Nanobody edits against a VOC family protein

The target was a VOC family protein from an Alphaproteobacteria bacterium, possibly a single domain of it.

Target sequence: MPSEIRHIVFSGAEIASAVREYRRNAGRPLPNGSLRRVDIGTNSGSVRVSLEIAPDNGISTATFDVGSAEITEALVAYCGAHNVPLPAAGAKSLQRFGDSVLLIVALNVTGSGWPLSAGLARATQPKQMPAAAD

Starting nanobody, numbered sequentially like the target: QVQLVESGGGLVQAGGSLRLSCTASGRTLSDYDMAWFRQAPGKEREFLATVSASDGSTYYMDSVKGRFTISRDKGKNTVYLQMDSLKPEDTAVYYCTAAESSSISWTYWGQGTQVTVSS

Backbone model:
């Protein structure tokens, strides 16, 4: 069978929307309010996201940390809900890409992922990446 | 440790009402967030409503808001789902679930109770 790797790029705003929809449907809604900040990073090599929300009925912000397993499930659900085609099968992983997250779906690829930077860096990078000092 | 048992399901005509009960054993529910989900044949499980342990606040999905009411009776260690204005699309197995307020995941699940709404 042919190998296939798809890279689907999600902005911070799209990740926040996906997580809000996912948690609402899971019975764990985030508070209503303004999204002040989306902070994308890694924890021990895994992607994580922090959402800073200023509640509509409050004066202080709250921060909500979201780990890679939940982000993956939220982004997959987001694709289904927004008619973004996504293969049902395939290994799914995340990679941080500047202020965005890549959902990587690999079909028929044995034991390793493709280097994310090889294809994406040539096609989609209009300016320098933030310093790797992160 | 927490065992949840749903009851009150059955057959009801469209436009009718039904009250589901979920009783816990093993521990009191006072520190647990509680929720109702349902699953129709061939469909994924759907969240409906939740009630917070901390302040008793409730949240409802749009599909049931205004028709369903979640409540709890701490004295009886029971959570209820009052379902009014029932429609055939409400036909499903209804599940009660509980989680500690610190948990994002729902930890304890009942076995489910069947609700069938006829046209």

Every structure and every change in binding described here came from prediction, not measurement.

The first step, I104P in CDR3, likely disfavored complex formation, and by a large margin. The backbone of I104 had formed a hydrogen bond with target R28, whereas the proline variant could not be placed reliably on the target. Proline restricts the backbone and may have disturbed the geometry of that bond. The starting design remained the reference, the best design against which the next edit was compared.

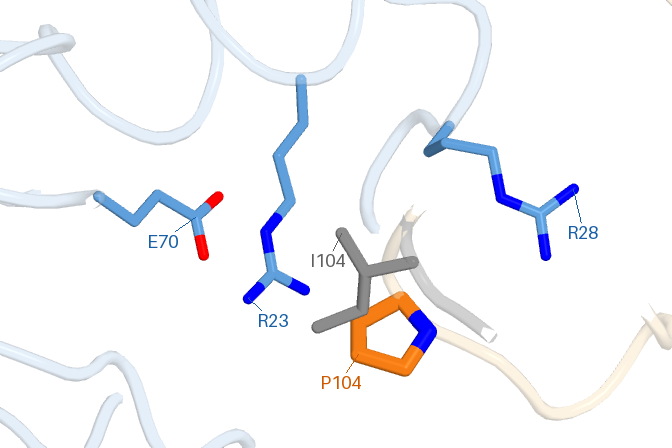
I104P near target R23, R28 and E70, with the old side chain in gray, the new one in orange and target residues in blue. Each close-up shows one of several predicted models, with close polar atoms joined by dashes; the text counts only contacts that most of the models share.

When S52Y was applied in CDR2, contact with the target was predicted to strengthen. The serine had made no lasting contact. The tyrosine lay against target loop residues P29, L30 and P31 and hydrogen-bonded to the backbone of P29 and L30. Its ring and hydroxyl plausibly suited a stretch offering both nonpolar surface and exposed backbone.

The pose also shifted. Framework F47 gained contact with target P29, Y59 with target N32, and I104 with target Y22. Binder Y59 and M61 no longer rested on target R24, and I104 lost its backbone bond to target R28. The S52Y variant became the reference.

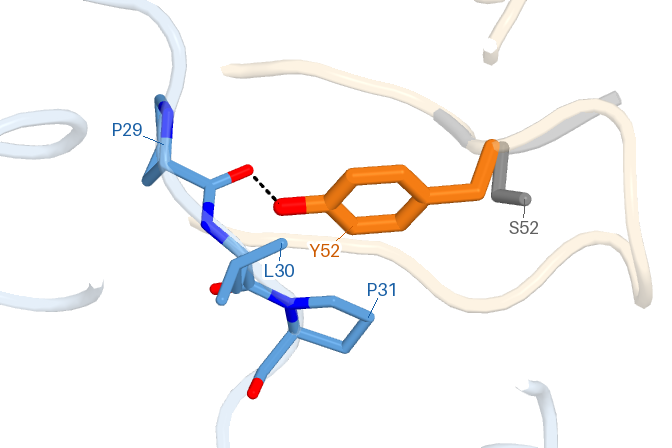
S52Y beside target P29, L30 and P31, with the old binder laid onto the new pose.

The next step tested Y59H in CDR2, and the predicted verdict was strongly detrimental. Y59 had covered target P29 and N32, but with histidine no dependable binding arrangement emerged. The smaller, more polar ring probably replaced that surface poorly. The reference stayed as it was.

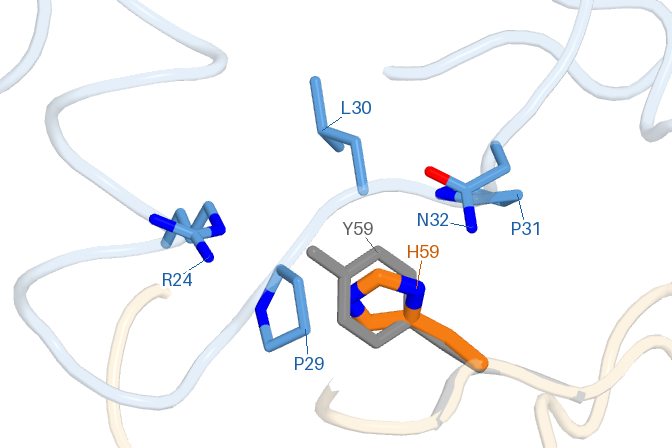
Y59H overlaid on the earlier pose, near target R24 and P29 through N32.

For the Y52W variant, the modelled interface bound far worse. The tyrosine's fit along target P29 to P31 gave way to an uncertain placement of the whole binder. Tryptophan is bulkier and has no hydroxyl, so it may have been unable to reproduce the bonds to the target backbone. Y52 was kept.

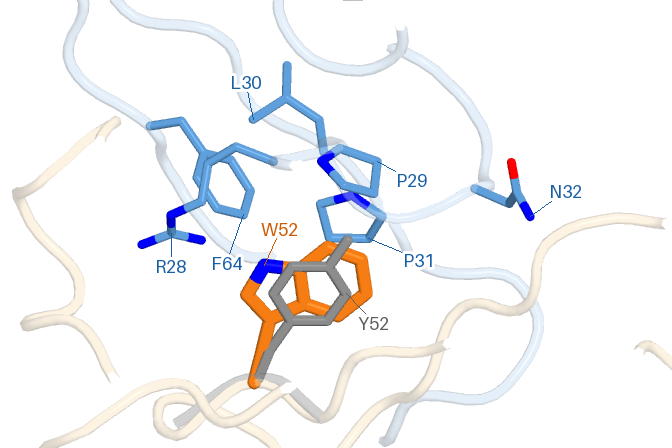
Y52W overlaid on the earlier pose, near target R28 through N32 and F64.

The CDR3 combination S101Q/S103N/I104P likely favored complex formation. S101 had only grazed target R28, while the longer Q101 reached F64 on a target strand. N103 kept the serine's backbone hydrogen bond to target R28. I104 had rested against target Y22, R23 and E70, whereas P104 only brushed R23, R28 and E70.

The new F64 contact may have helped, but no edit could be credited separately. Proline was perhaps tolerated this time because position 104 had already lost its backbone bond when the pose shifted. All three edits were carried into the new reference, in which Y59 also hydrogen-bonded to target R24.

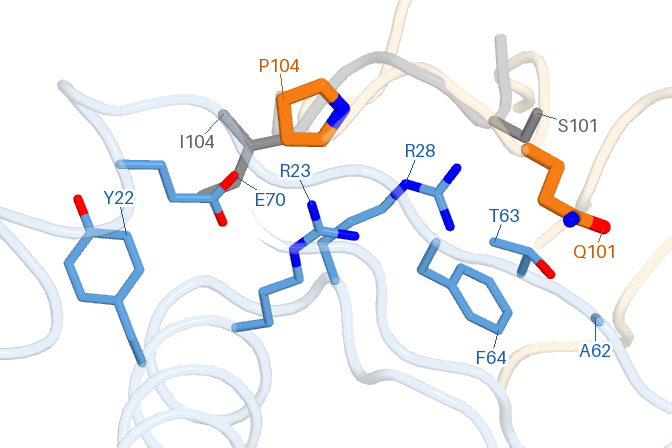
I104P and S101Q among target Y22, R23, R28, A62, T63, F64 and E70.

With T50W/E100Q/Q101V applied, contact with the target was expected to weaken sharply. In the reference, CDR2 residue T50 skimmed target P29, the backbone of CDR3 residue E100 bonded to target R28, and Q101 met target F64. The variant had no credible docked position. Crowding by tryptophan, loss of negative charge near the arginine and the shorter reach of valine were all possible causes. None of the edits was kept.

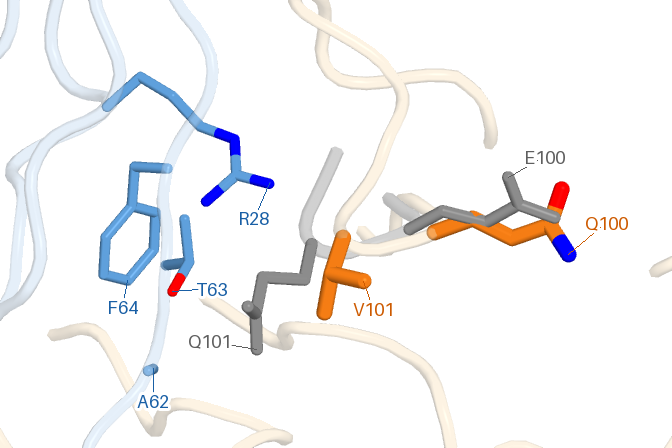
Q101V and E100Q overlaid on the earlier pose, near target R28, A62, T63 and F64.

Y52F/T58H/P104E came next and was judged detrimental in the prediction. F52 still lay along target P29 to P31 but, lacking the hydroxyl, lost the backbone hydrogen bonds. In CDR2, H58 gave up the threonine's hydrogen bond to target N57 and hardly reached target N32. E104 put a negative charge close to target E70. Binder D55 and S57 also lost their contacts with target G58 and N57. Both missing bonds and charge repulsion could have contributed, and the reference was retained.

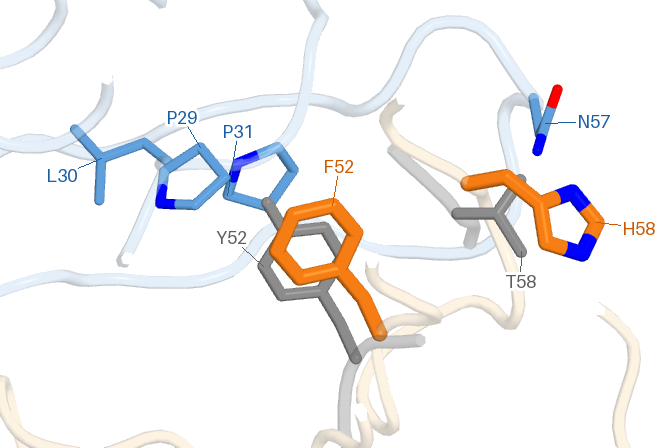
Y52F and T58H beside target P29, L30, P31 and N57.

For Y59D, the interface was predicted to bind much worse. The tyrosine had bonded to target R24 while covering P29 and N32, and with aspartate the complex could not be modelled convincingly. An acid might seem a natural partner for the arginine, but this short side chain probably could not stand in for the ring. Y59 stayed.

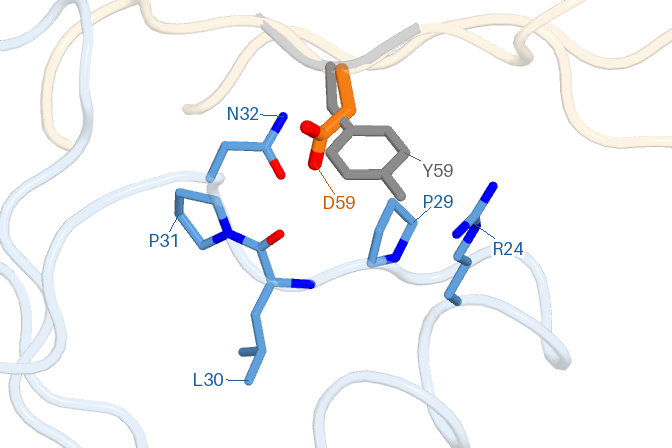
Y59D overlaid on the earlier pose, near target R24 and P29 through N32.

S57L/Q101H/P104F likely left complex formation about unaffected. In CDR2, L57 exchanged the serine's contact with target N57 for contacts with target P31 and P55. H101 stayed against target F64 and added a hydrogen bond to the backbone of target T63. F104 settled against target Y22, R23, A26, R28 and E70, with a backbone bond to R28, and Y52 gained contact with target F64.

Against these gains, D55 left target G58 and T58 lost its bond to target N57. The losses may have offset the gains, although the contacts alone did not settle why a broader interface brought no predicted benefit. The reference did not change.

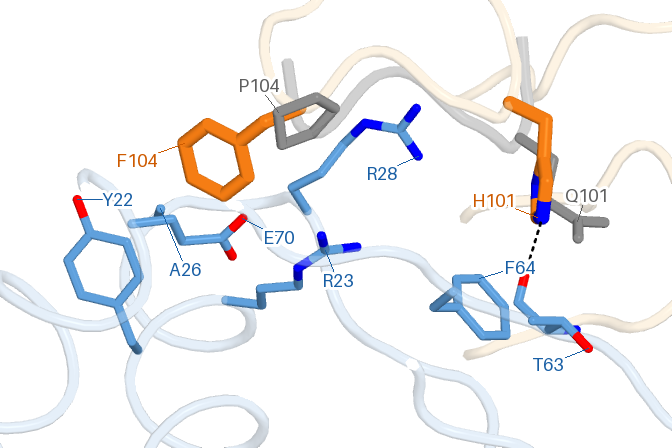
P104F and Q101H among target Y22, R23, A26, R28, T63, F64 and E70.

When D33L/D55A/Y59T was applied, the computed interaction weakened greatly. D33 in CDR1 had formed a salt bridge with target R28, D55 had touched target G58, and Y59 had spanned target R24, P29 and N32. The variant found no trustworthy position. Leucine could not supply the charge pair, nor threonine the ring, and either loss might have sufficed. The edits were dropped.

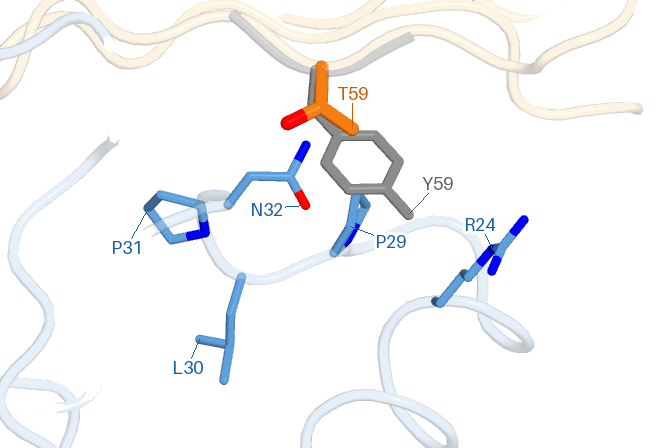
Y59T overlaid on the earlier pose, near target R24 and P29 through N32.

The following step combined Y52F/Y59R/S105T, with a predicted verdict of severely detrimental. Both tyrosines had gripped the target loop around P29, while S105 in CDR3 had only skirted target R28. The variant's placement was unresolved. Since F52 had appeared in a well-defined complex before, suspicion fell partly on R59, which would bring a positive charge toward target R24, though this was not isolated. The reference stood.

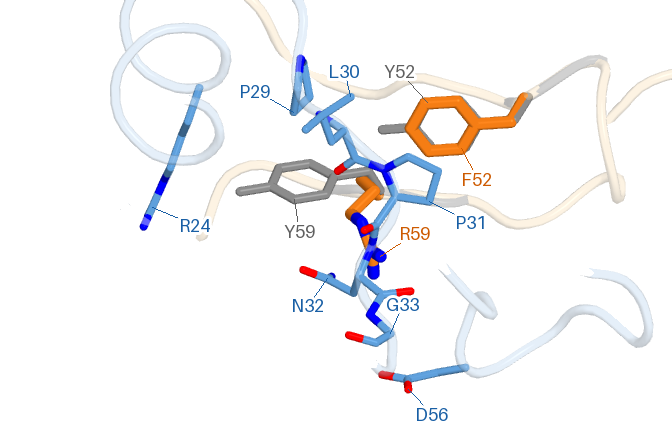
Y52F and Y59R overlaid on the earlier pose, near target R24, P29 through G33 and D56.

For the T50I/S57N/Y59F variant, the interface was modelled as binding worse. I50 made only glancing contact with target R28 and P29. The binder's new N57 touched target P55 and hydrogen-bonded to the target's own N57, while T58 lost its bond to that residue and D55 gained one to the backbone of target I59. F59 lay against target R24, P29 and N32 but lacked the tyrosine's hydrogen bond to R24.

The complex remained well defined, suggesting that a six-membered ring preserved much of the role of position 59. The missing hydroxyl was one possible cost among several, and the variant was set aside.

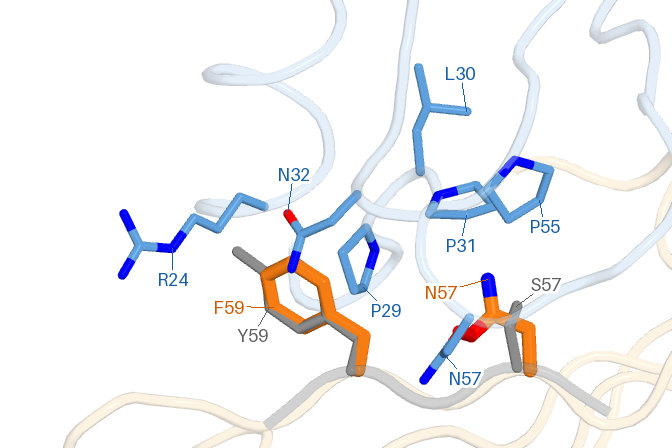
Y59F and S57N beside target R24, P29 through N32, P55 and N57.

Y52W/Y59F/A99V likely disfavored complex formation heavily. It removed both hydroxyls that had bonded to the target, at the P29 and L30 backbone and at R24, and enlarged A99, a CDR3 residue at the fringe of target R28. No reliable complex was obtained. Y52W had produced the same result alone and could account for it here. The reference was unchanged.

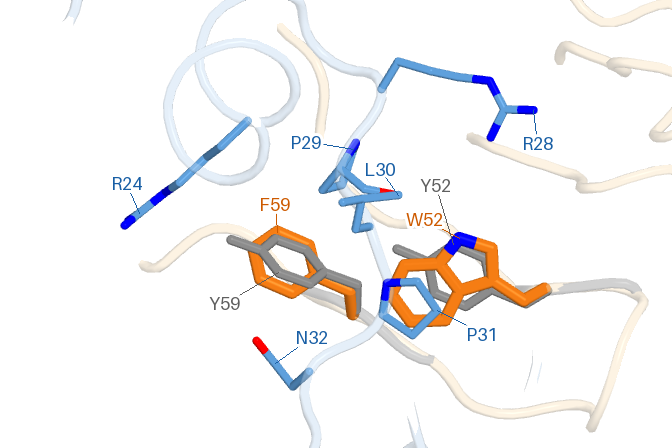
Y52W and Y59F overlaid on the earlier pose, near target R24 and R28 through N32.

Under S57H/Y59Q/Q101L, contact with the target was expected to weaken drastically. S57 had met target N57, Q101 had met target F64, and Y59 had linked target R24 to the P29 loop. The variant's position was too uncertain to assign new contacts. Glutamine can form hydrogen bonds but offers no ring, so the result fitted the pattern at position 59 without excluding the other edits. None was carried forward.

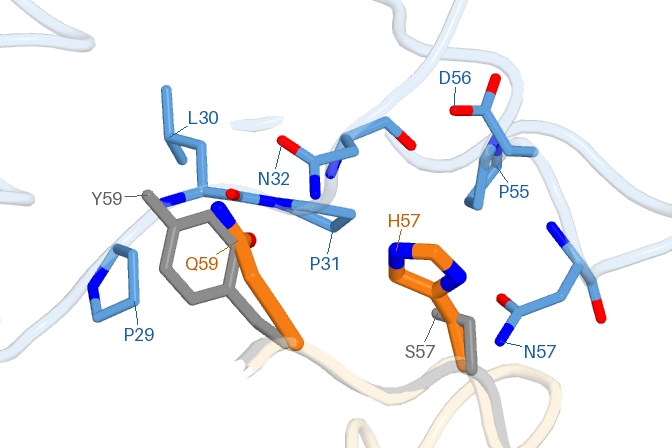
Y59Q and S57H overlaid on the earlier pose, near target P29 through N32 and P55 through N57.

W106F in CDR3 was tested alone, and the prediction rated it highly detrimental. The tryptophan had lain against target R28 and hydrogen-bonded to the backbone of target G27. With phenylalanine, the binder had no settled placement. Aromatic character alone was apparently insufficient, perhaps because phenylalanine lacks both the indole NH and the broader face to set against arginine. W106 was retained.

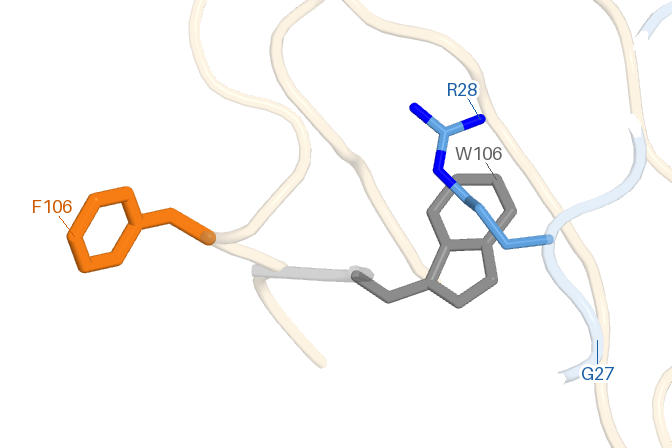
W106F overlaid on the earlier pose, near target G27 and R28.

For Y52E/S54G/D55L, all in CDR2, the predicted interface bound far worse. Y52 had lined target P29 to P31, S54 had lightly touched target S60 and A62, and D55 had rested on target G58. The variant could not be docked with any certainty. Glutamate has no ring and, when charged, cannot donate a hydrogen bond to a backbone carbonyl, making it a plausible cause alongside the other two edits. The reference held.

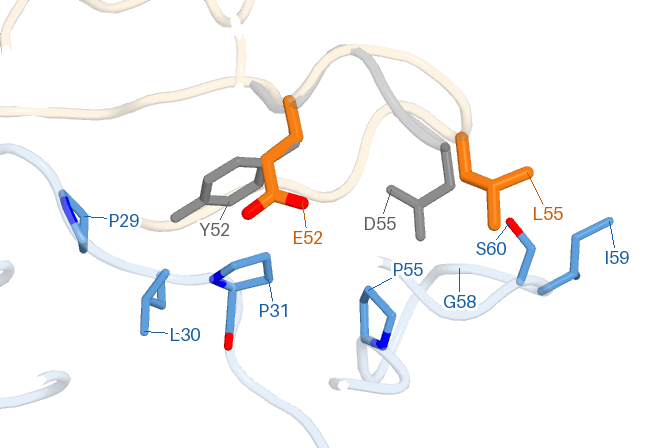
Y52E and D55L overlaid on the earlier pose, near target P29 through P31, P55 and G58 through S60.

D33W/A99Y/E100W likely disfavored complex formation to a large degree. All three original residues had been near target R28, with D33 forming the salt bridge, E100 a backbone hydrogen bond and A99 a marginal contact. The model gave no dependable arrangement for the variant. Aromatic rings can stack on arginine, but these edits removed two acids and probably crowded the site. They were discarded.

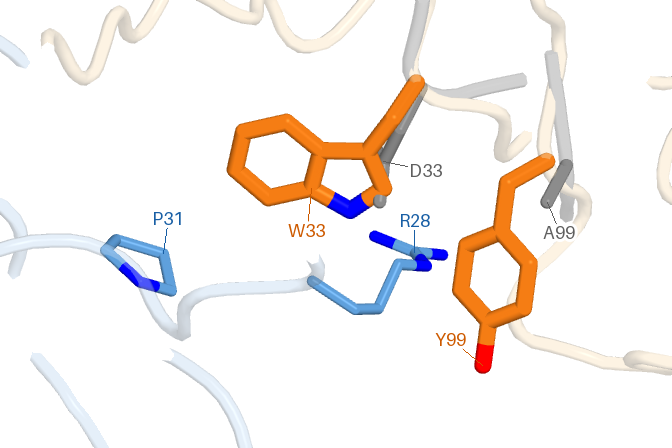
D33W and A99Y overlaid on the earlier pose, near target R28 and P31.

When D33E/Y59S/A99D was applied, contact with the target was predicted to weaken severely. The edits lengthened the salt-bridge partner of target R28, added another acid near it and removed the ring from target P29 and N32. Again the binder's placement was indeterminate. Because Y59S came with it, the step did not show whether glutamate could serve at position 33. The reference was kept.

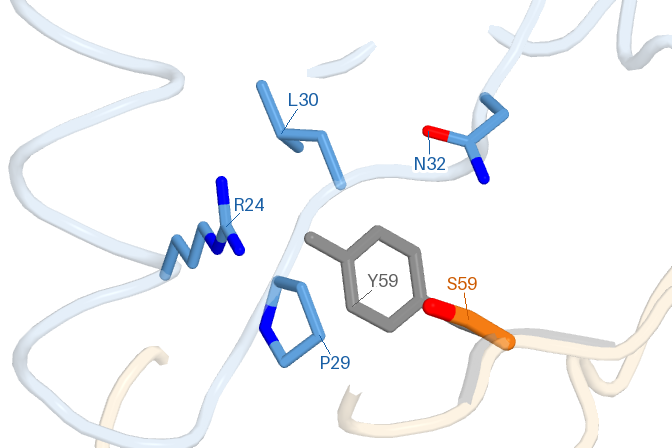
Y59S overlaid on the earlier pose, near target R24, P29, L30 and N32.

The best design overall carried S52Y/S101Q/S103N/I104P. It was predicted to bind far better than the starting nanobody, with moderate confidence in its modelled interface.

Final sequence: QVQLVESGGGLVQAGGSLRLSCTASGRTLSDYDMAWFRQAPGKEREFLATVYASDGSTYYMDSVKGRFTISRDKGKNTVYLQMDSLKPEDTAVYYCTAAEQSNPSWTYWGQGTQVTVSS

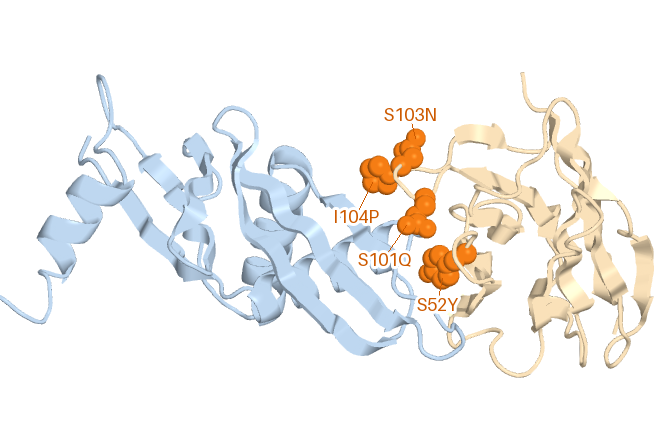
The whole final complex, with the target in pale blue, the binder in pale orange and side chains that differ from the start as orange spheres.

Taken together, the predictions favored a binder that held the target loop from G27 to N32 with aromatic side chains able to form hydrogen bonds. Tyrosine was preferred at binder position 52, lying along target P29 to P31 and bonding to the backbone, and at 59, covering target P29 and N32 and bonding to R24. Tryptophan was preferred at 106, against target G27 and R28. Framework F37 and F47 also met target G27, with F47 reaching P29, but neither was varied.

Around target R28, the favored design offered the acid D33 and backbone hydrogen bonds from E100 and N103, although D33 and E100 were only ever changed alongside other residues. At the edges, Q101 met target F64, while the small polar D55, S57 and T58 engaged target N57 and G58. Position 104 seemed more permissive after the pose shifted, accommodating proline or phenylalanine in combination with other edits.

The predictions argued most directly against tryptophan at 52, histidine or aspartate at 59, and phenylalanine at 106. Combined edits gave more tentative warnings against removing either tyrosine hydroxyl, replacing acids with bulky residues around target R28, putting an acid near target E70, and giving up the bond from T58 to target N57.